Tuning a nanobody against a four helix bundle protein

The nanobody covers a helical face of a four helix bundle protein from Bacillota, where exposed leucines and isoleucines lie beside an asparagine and several positively charged side chains. All structures and binding changes described here are computed rather than measured.

Target sequence: MTDQLARAGTSVGANIHEAQYAQSKKDFIAKLEIALKESNETSCWLKLMYETKRIDLASYKYAEKLCGNIRRLLIASCKTAKENPQ

Starting nanobody: QVQLQESGGGLVQAGGSLRLSCAASGRLSPHSVTAWFRQTPGKEREFVAAILEPLDLILYADSVKGRLTISRGNAKNTVSLQMNVLKPDDTAVYYCAALDNPDDDDFDYWGQGTQVTVSS

Folding the sequences together gives this model.
Amino acid sequence: MTDQLARAGTSVGANIHEAQYAQSKKDFIAKLEIALKESNETSCWLKLMYETKRIDLASYKYAEKLCGNIRRLLIASCKTAKENPQ
Amino acid sequence: QVQLQESGGGLVQAGGSLRLSCAASGRLSPHSVTAWFRQTPGKEREFVAAILEPLDLILYADSVKGRLTISRGNAKNTVSLQMNVLKPDDTAVYYCAALDNPDDDDFDYWGQGTQVTVSS
């Protein structure tokens, strides 16, 4: 449970960072899609931690807002990359 | 309620530089994202760059990496976009936008836009 959350959250940041060094548009999109998948997994683990009383409501809301904003940013960036044929 | 105001647009020759600024009047949450988009006539807005509070996580669109730099401005609640080695393809209206509420699919706040024109 906790290990899965740490893995998912770490993967989001790592893939965003690696996308900045992508060698191709295809690689850039792939990194962002991985980050998007992991942000959804992170949301699932955050909800579970809150429901099992591992974190309080304030911590859950804080982390979920951050995760949600990252997800929406990733969606916008992926859309632009797919629509720009460079 | 937050209002965003862009500044710094104008006419520049290819290879030149411009610095855009976005000022927020009002309070954004500590998890907000400030982003730049651009739009040419007849096309959808396209993502350019974003900076996320509080970690200053930065993401650039693939098409602008290495030429554009997003950063926080010196003035309170400002974000800057430094644009270098400008190309005619960078000609667009540049919009500042902010994400503050994760319940929506779109950005919560948009500025009026600032025109950037790059002549060849």

Numbering runs sequentially along each chain, without an antibody scheme. Of the nanobody's binding loops, CDR1 meets target Tyr62, Lys65, Leu66 and Asn69, CDR2 covers Ile16, Phe28, Ile70 and Leu73, and the acidic CDR3 gathers around Arg72. Each design is made from and compared with the working design, the best so far, initially this starting sequence.

The first design makes Asn101→Asp and Pro102→Gly in CDR3, and its affinity is estimated to be far higher. Proline rested against target Lys65 and Gly68, whereas glycine forms a backbone hydrogen bond to Arg72. The backbone of residue 101 switches from target Arg72 to Lys65. Glycine's flexibility and the added negative charge may both suit this basic patch. Both mutations enter the working design.

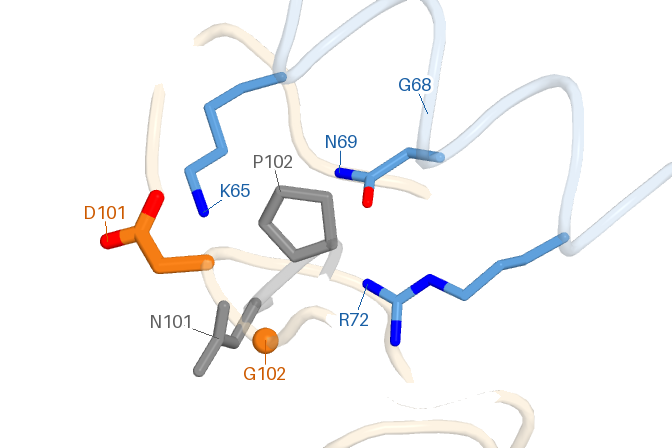
Pro102→Gly and Asn101→Asp near target Lys65 and Arg72, with old side chains gray, new ones orange and target residues blue. In every panel, a dashed line is a polar contact in that particular model; only those that persist from model to model count as bonds in the text.

After Gly102→Pro and Asp105→Glu in CDR3, predicted affinity is lower. Proline returns to target Lys65 and Gly68, but binder residues 102 and 104 lose their backbone bonds to Arg72, perhaps because the ring constrains the loop. Residue 105 goes from grazing that arginine to having no stable partner.

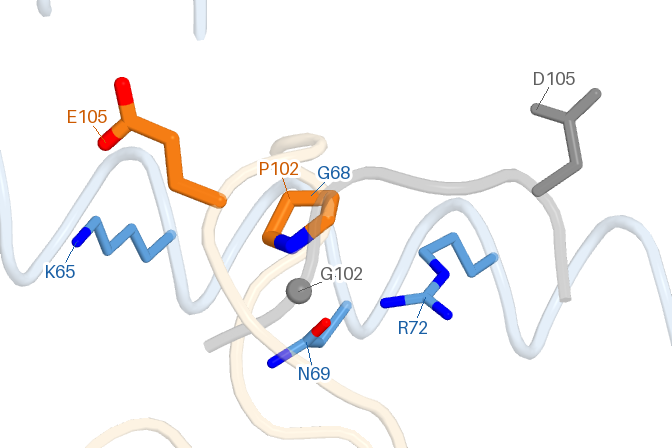
Gly102→Pro and Asp105→Glu near target Lys65, Gly68 and Arg72.

In silico, His31→Trp in CDR1 with Pro54→Ala in CDR2 should raise affinity. Tryptophan keeps histidine's contacts with target Tyr62, Lys65, Leu66 and Asn69, and its larger ring may cover them more fully. Alanine touches target Leu66 less than proline did, while binder Leu52 now reaches it. Both mutations are carried forward.

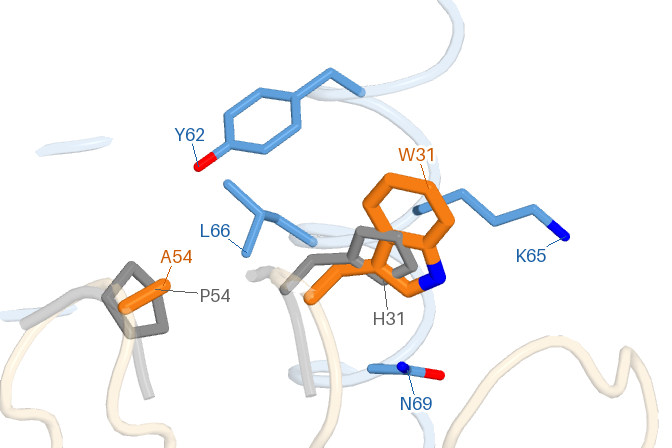
His31→Trp and Pro54→Ala near target Tyr62, Lys65 and Leu66.

With Leu57→Ile in CDR2 and Gly102→Pro in CDR3, affinity is estimated to be far below that of the working design. Isoleucine preserves leucine's contacts with target Ile16 and Ile70, so suspicion falls on proline, which again gives up the backbone bond to Arg72.

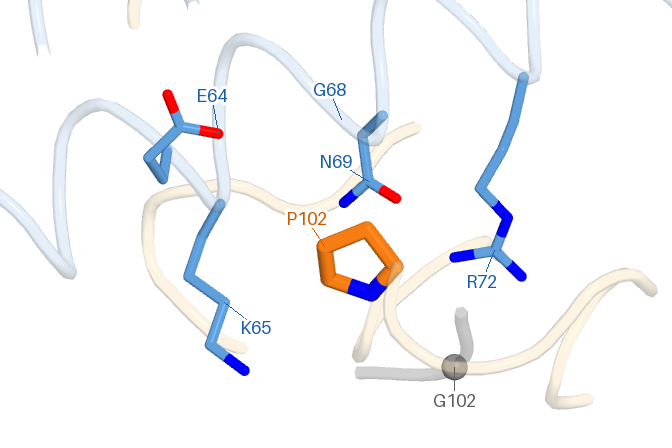
Gly102→Pro near target Lys65, Gly68, Asn69 and Arg72.

After Val33→Asp in CDR1 and Leu99→Thr in CDR3, modelled affinity is much lower. Threonine retains target Asn69 and Arg72 but no longer reaches Leu73. Residue 33 shifts from Asn69 to that same leucine, placing a charge against a nonpolar side chain, which is probably costly.

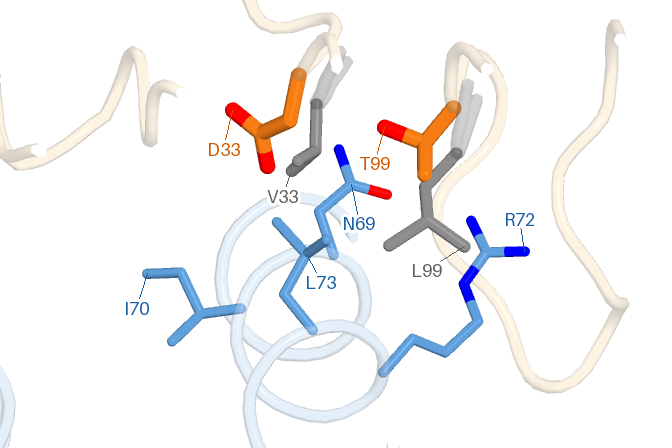
Leu99→Thr and Val33→Asp near target Asn69, Arg72 and Leu73.

Leu52→Lys in CDR2 with Leu99→Phe in CDR3 is predicted to lower affinity sharply. Leu52 lay against target Leu66 and Ile70, and Leu99 against Asn69, Arg72 and Leu73. The variant cannot be placed reliably, so any penalty from buried charge or extra bulk is conjecture.

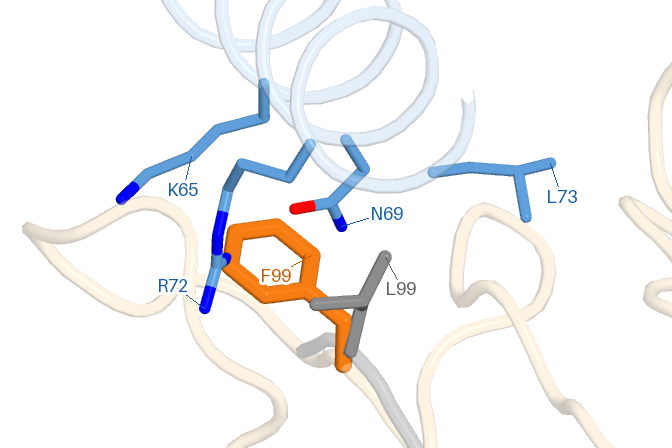
Leu99→Phe, laid onto the earlier design's pose, near target Asn69, Arg72 and Leu73.

The design with Leu52→Gln in CDR2 and Asp105→Glu in CDR3 has a higher estimated affinity. Glutamine keeps target Leu66 but releases Ile70, and residue 105 loosens its contact with Ile75. These local changes do not explain the gain, though binder Pro30, Phe37 and Leu55 now meet target Tyr62, Ala76 and Leu66, respectively. This becomes the working design.

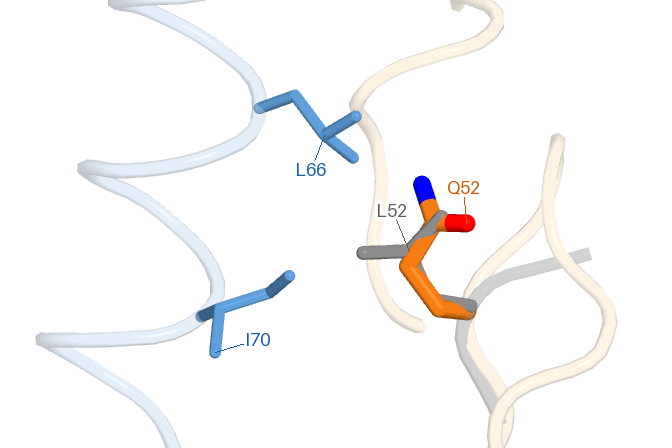
Leu52→Gln near target Leu66 and Ile70.

After Trp31→His in CDR1 and Gly102→Asp in CDR3, computed affinity is lower. Histidine adds a hydrogen bond to target Asn69 but leaves Tyr62. Aspartate finds no lasting partner, and the backbone bonds from binder residues 102 and 106 to target Arg72 disappear. Either change could be responsible.

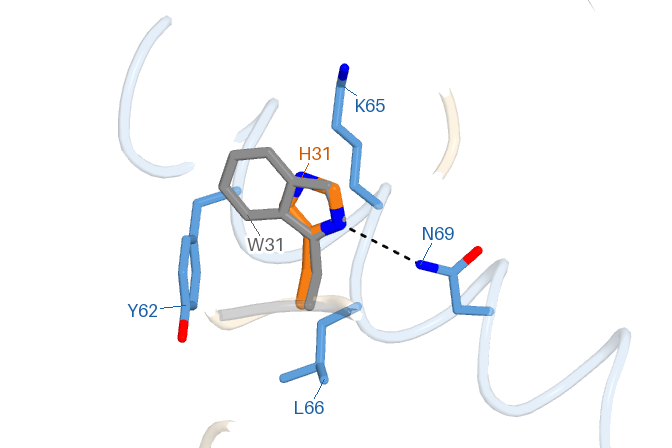
Trp31→His near target Tyr62, Leu66 and Asn69.

In silico, Gly102→His and Asp108→Glu in CDR3 should greatly lower affinity. Histidine only brushes target Arg72, where glycine made a hydrogen bond, and the longer glutamate loses aspartate's salt bridge to it. The loop seems to fit less closely around the arginine.

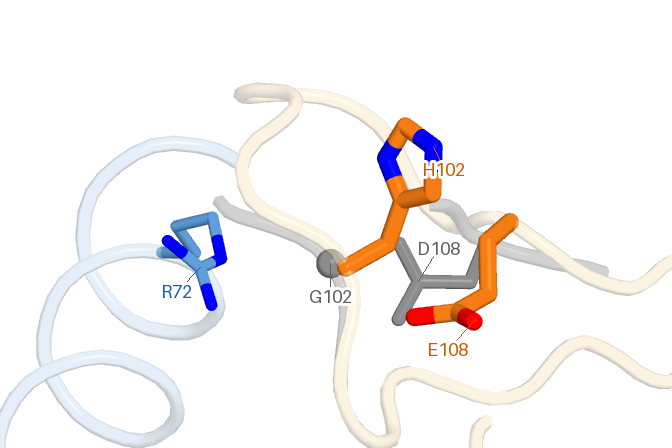
Gly102→His and Asp108→Glu near target Arg72.

For Leu55→Val in CDR2 with Leu99→Lys in CDR3, affinity is estimated to be far lower. The shorter valine largely withdraws from target Leu66. Lysine leaves target Leu73 but stays beside Arg72, which loses its bonds to the backbone of binder Gly102, Asp104 and Asp106. The neighbouring positive charges may repel each other.

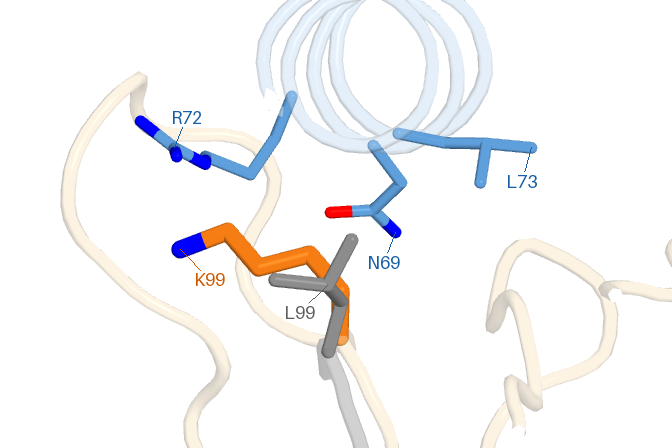
Leu99→Lys near target Asn69, Arg72 and Leu73.

After Leu59→Met in CDR2 and Gly102→Lys in CDR3, predicted affinity drops steeply. Methionine keeps target Ile16 and Leu73 but trades Phe28 and Leu32 for Leu74, suggesting that shape matters in this hydrophobic patch. Lysine forfeits glycine's bond to target Arg72 and brings a like charge near it.

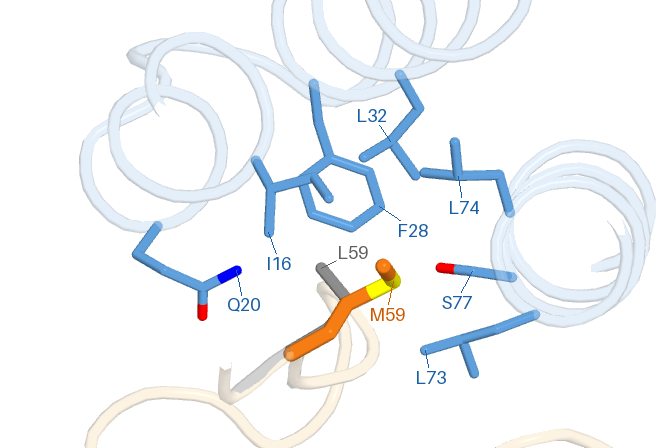
Leu59→Met near target Ile16, Phe28, Leu32, Leu73 and Leu74.

Asp101→Asn and Asp106→Trp in CDR3 are expected to lower affinity greatly. Residue 101 only skims target Lys65 in either form, while tryptophan exchanges a backbone bond to Arg72 for a glancing contact with Ala76. Removing negative charge probably also weakens attraction to this basic surface.

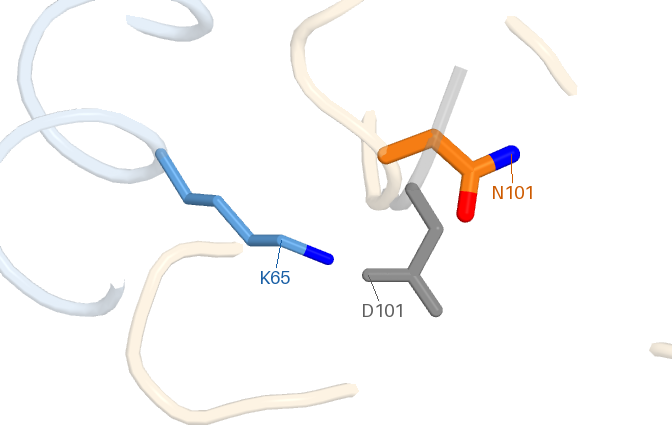
Asp101→Asn near target Lys65.

The design combining Leu59→Ser in CDR2 and Asp104→Arg in CDR3 is estimated to bind far more weakly. No dependable complex emerges, so only the old contacts offer clues. Serine is probably too small to span target Ile16, Phe28, Leu32 and Leu73, and arginine puts positive charge where Asp104 bonded to target Arg72.

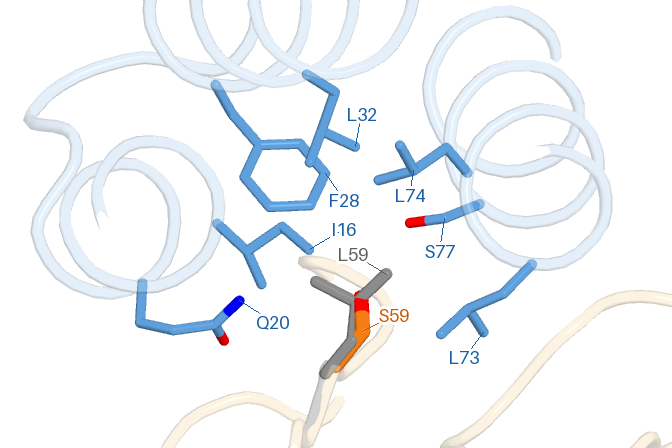
Leu59→Ser near target Ile16, Phe28, Leu32 and Leu73.

After Gly102→Asp and Glu105→Asp in CDR3, modelled affinity is much lower. Asp102 abandons target Arg72 for Gly68 and sits close to Glu64, where repulsion is likely. Shortening residue 105 removes its faint contact with target Ile75.

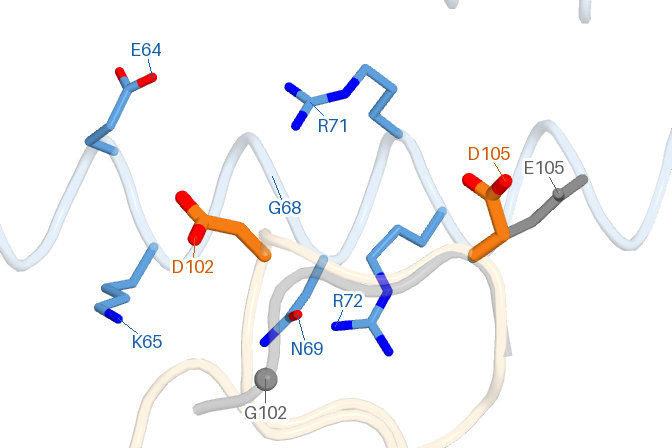
Gly102→Asp and Glu105→Asp, with the old binder laid onto the new pose, near target Glu64, Gly68 and Arg72.

In silico, Ala50→Gly in CDR2 with Leu99→Glu in CDR3 should lower affinity. Both original side chains rested on target Leu73. Glycine hardly reaches it, and Glu99 and framework Phe47 lose it. Glutamate stays against target Arg72 and bonds to Asn69 through its backbone, but this apparently cannot replace the hydrophobic cover.

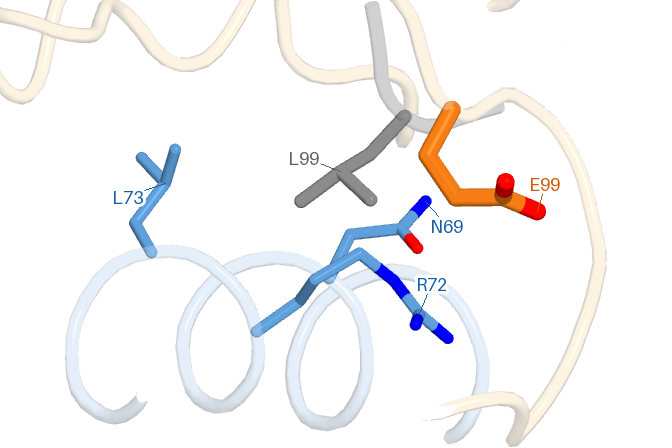
Leu99→Glu near target Asn69, Arg72 and Leu73.

With Pro30→Tyr in CDR1 and Asp108→Glu in CDR3, estimated affinity is below that of the working design. Tyrosine does not keep proline's contact with target Tyr62. Glutamate preserves the salt bridge to target Arg72 this time, but binder Asp106 loses its backbone bond there, hinting that the acid's length matters.

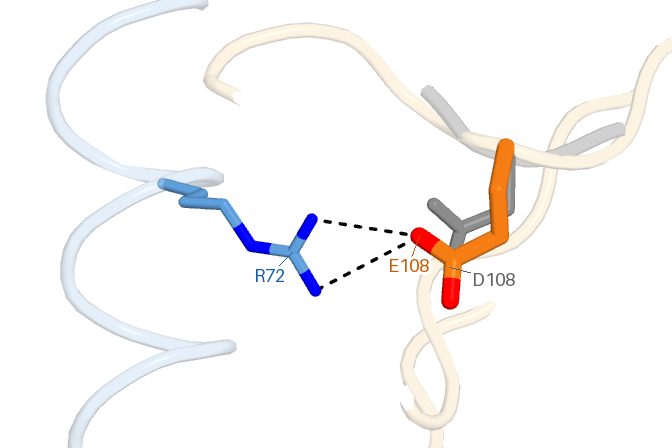
Asp108→Glu near target Arg72.

After Leu55→Phe in CDR2 and Asp100→Tyr in CDR3, predicted affinity is far lower. Leu55 sat against target Leu66, and the Asp100 backbone bonded to target Asn69. The aromatic rings may crowd these sites, but the variant's placement is too uncertain to tell.

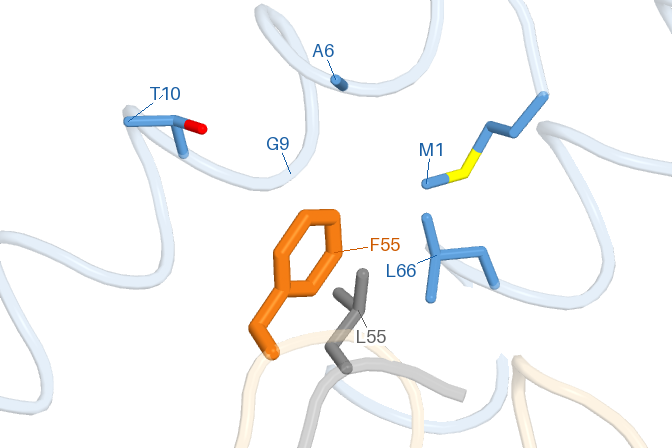
Leu55→Phe with target Ala6, Gly9, Thr10 and Leu66.

The best design overall carries His31→Trp, Leu52→Gln, Pro54→Ala, Asn101→Asp, Pro102→Gly and Asp105→Glu. Its interface is modelled with confidence, and its predicted affinity is far above that of the start. Because the mutations came in pairs, their individual contributions remain uncertain.

Final nanobody: QVQLQESGGGLVQAGGSLRLSCAASGRLSPWSVTAWFRQTPGKEREFVAAIQEALDLILYADSVKGRLTISRGNAKNTVSLQMNVLKPDDTAVYYCAALDDGDDEDFDYWGQGTQVTVSS

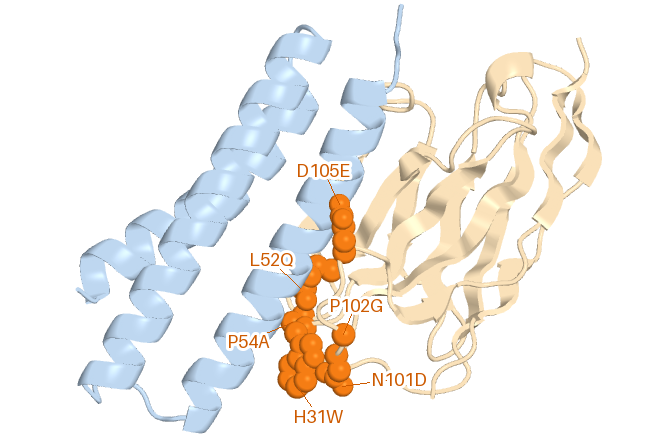
The whole final complex, with the target pale blue, the binder pale orange and side chains that differ from the start as orange spheres.

The predictions favor an acidic CDR3 that holds target Arg72 through the backbones of Gly102, Asp104 and Asp106 and a salt bridge from Asp108. Glycine appears to suit position 102, since every replacement loses that position's bond to the arginine. They also favor nonpolar cover over target Leu73, supplied by binder Phe47, Ala50, Leu59 and Leu99, with Leu59 extending to target Ile16, Phe28 and Leu32. Around target Tyr62 and Leu66, the preferred combination is Pro30, a large aromatic residue at 31 and Leu55, with room for a neutral polar glutamine at 52.

The same predictions argue against adding positive charge to CDR3, giving position 102 a side chain, replacing the leucines at 59 and 99, or putting bulky rings at 55, 100 and 106.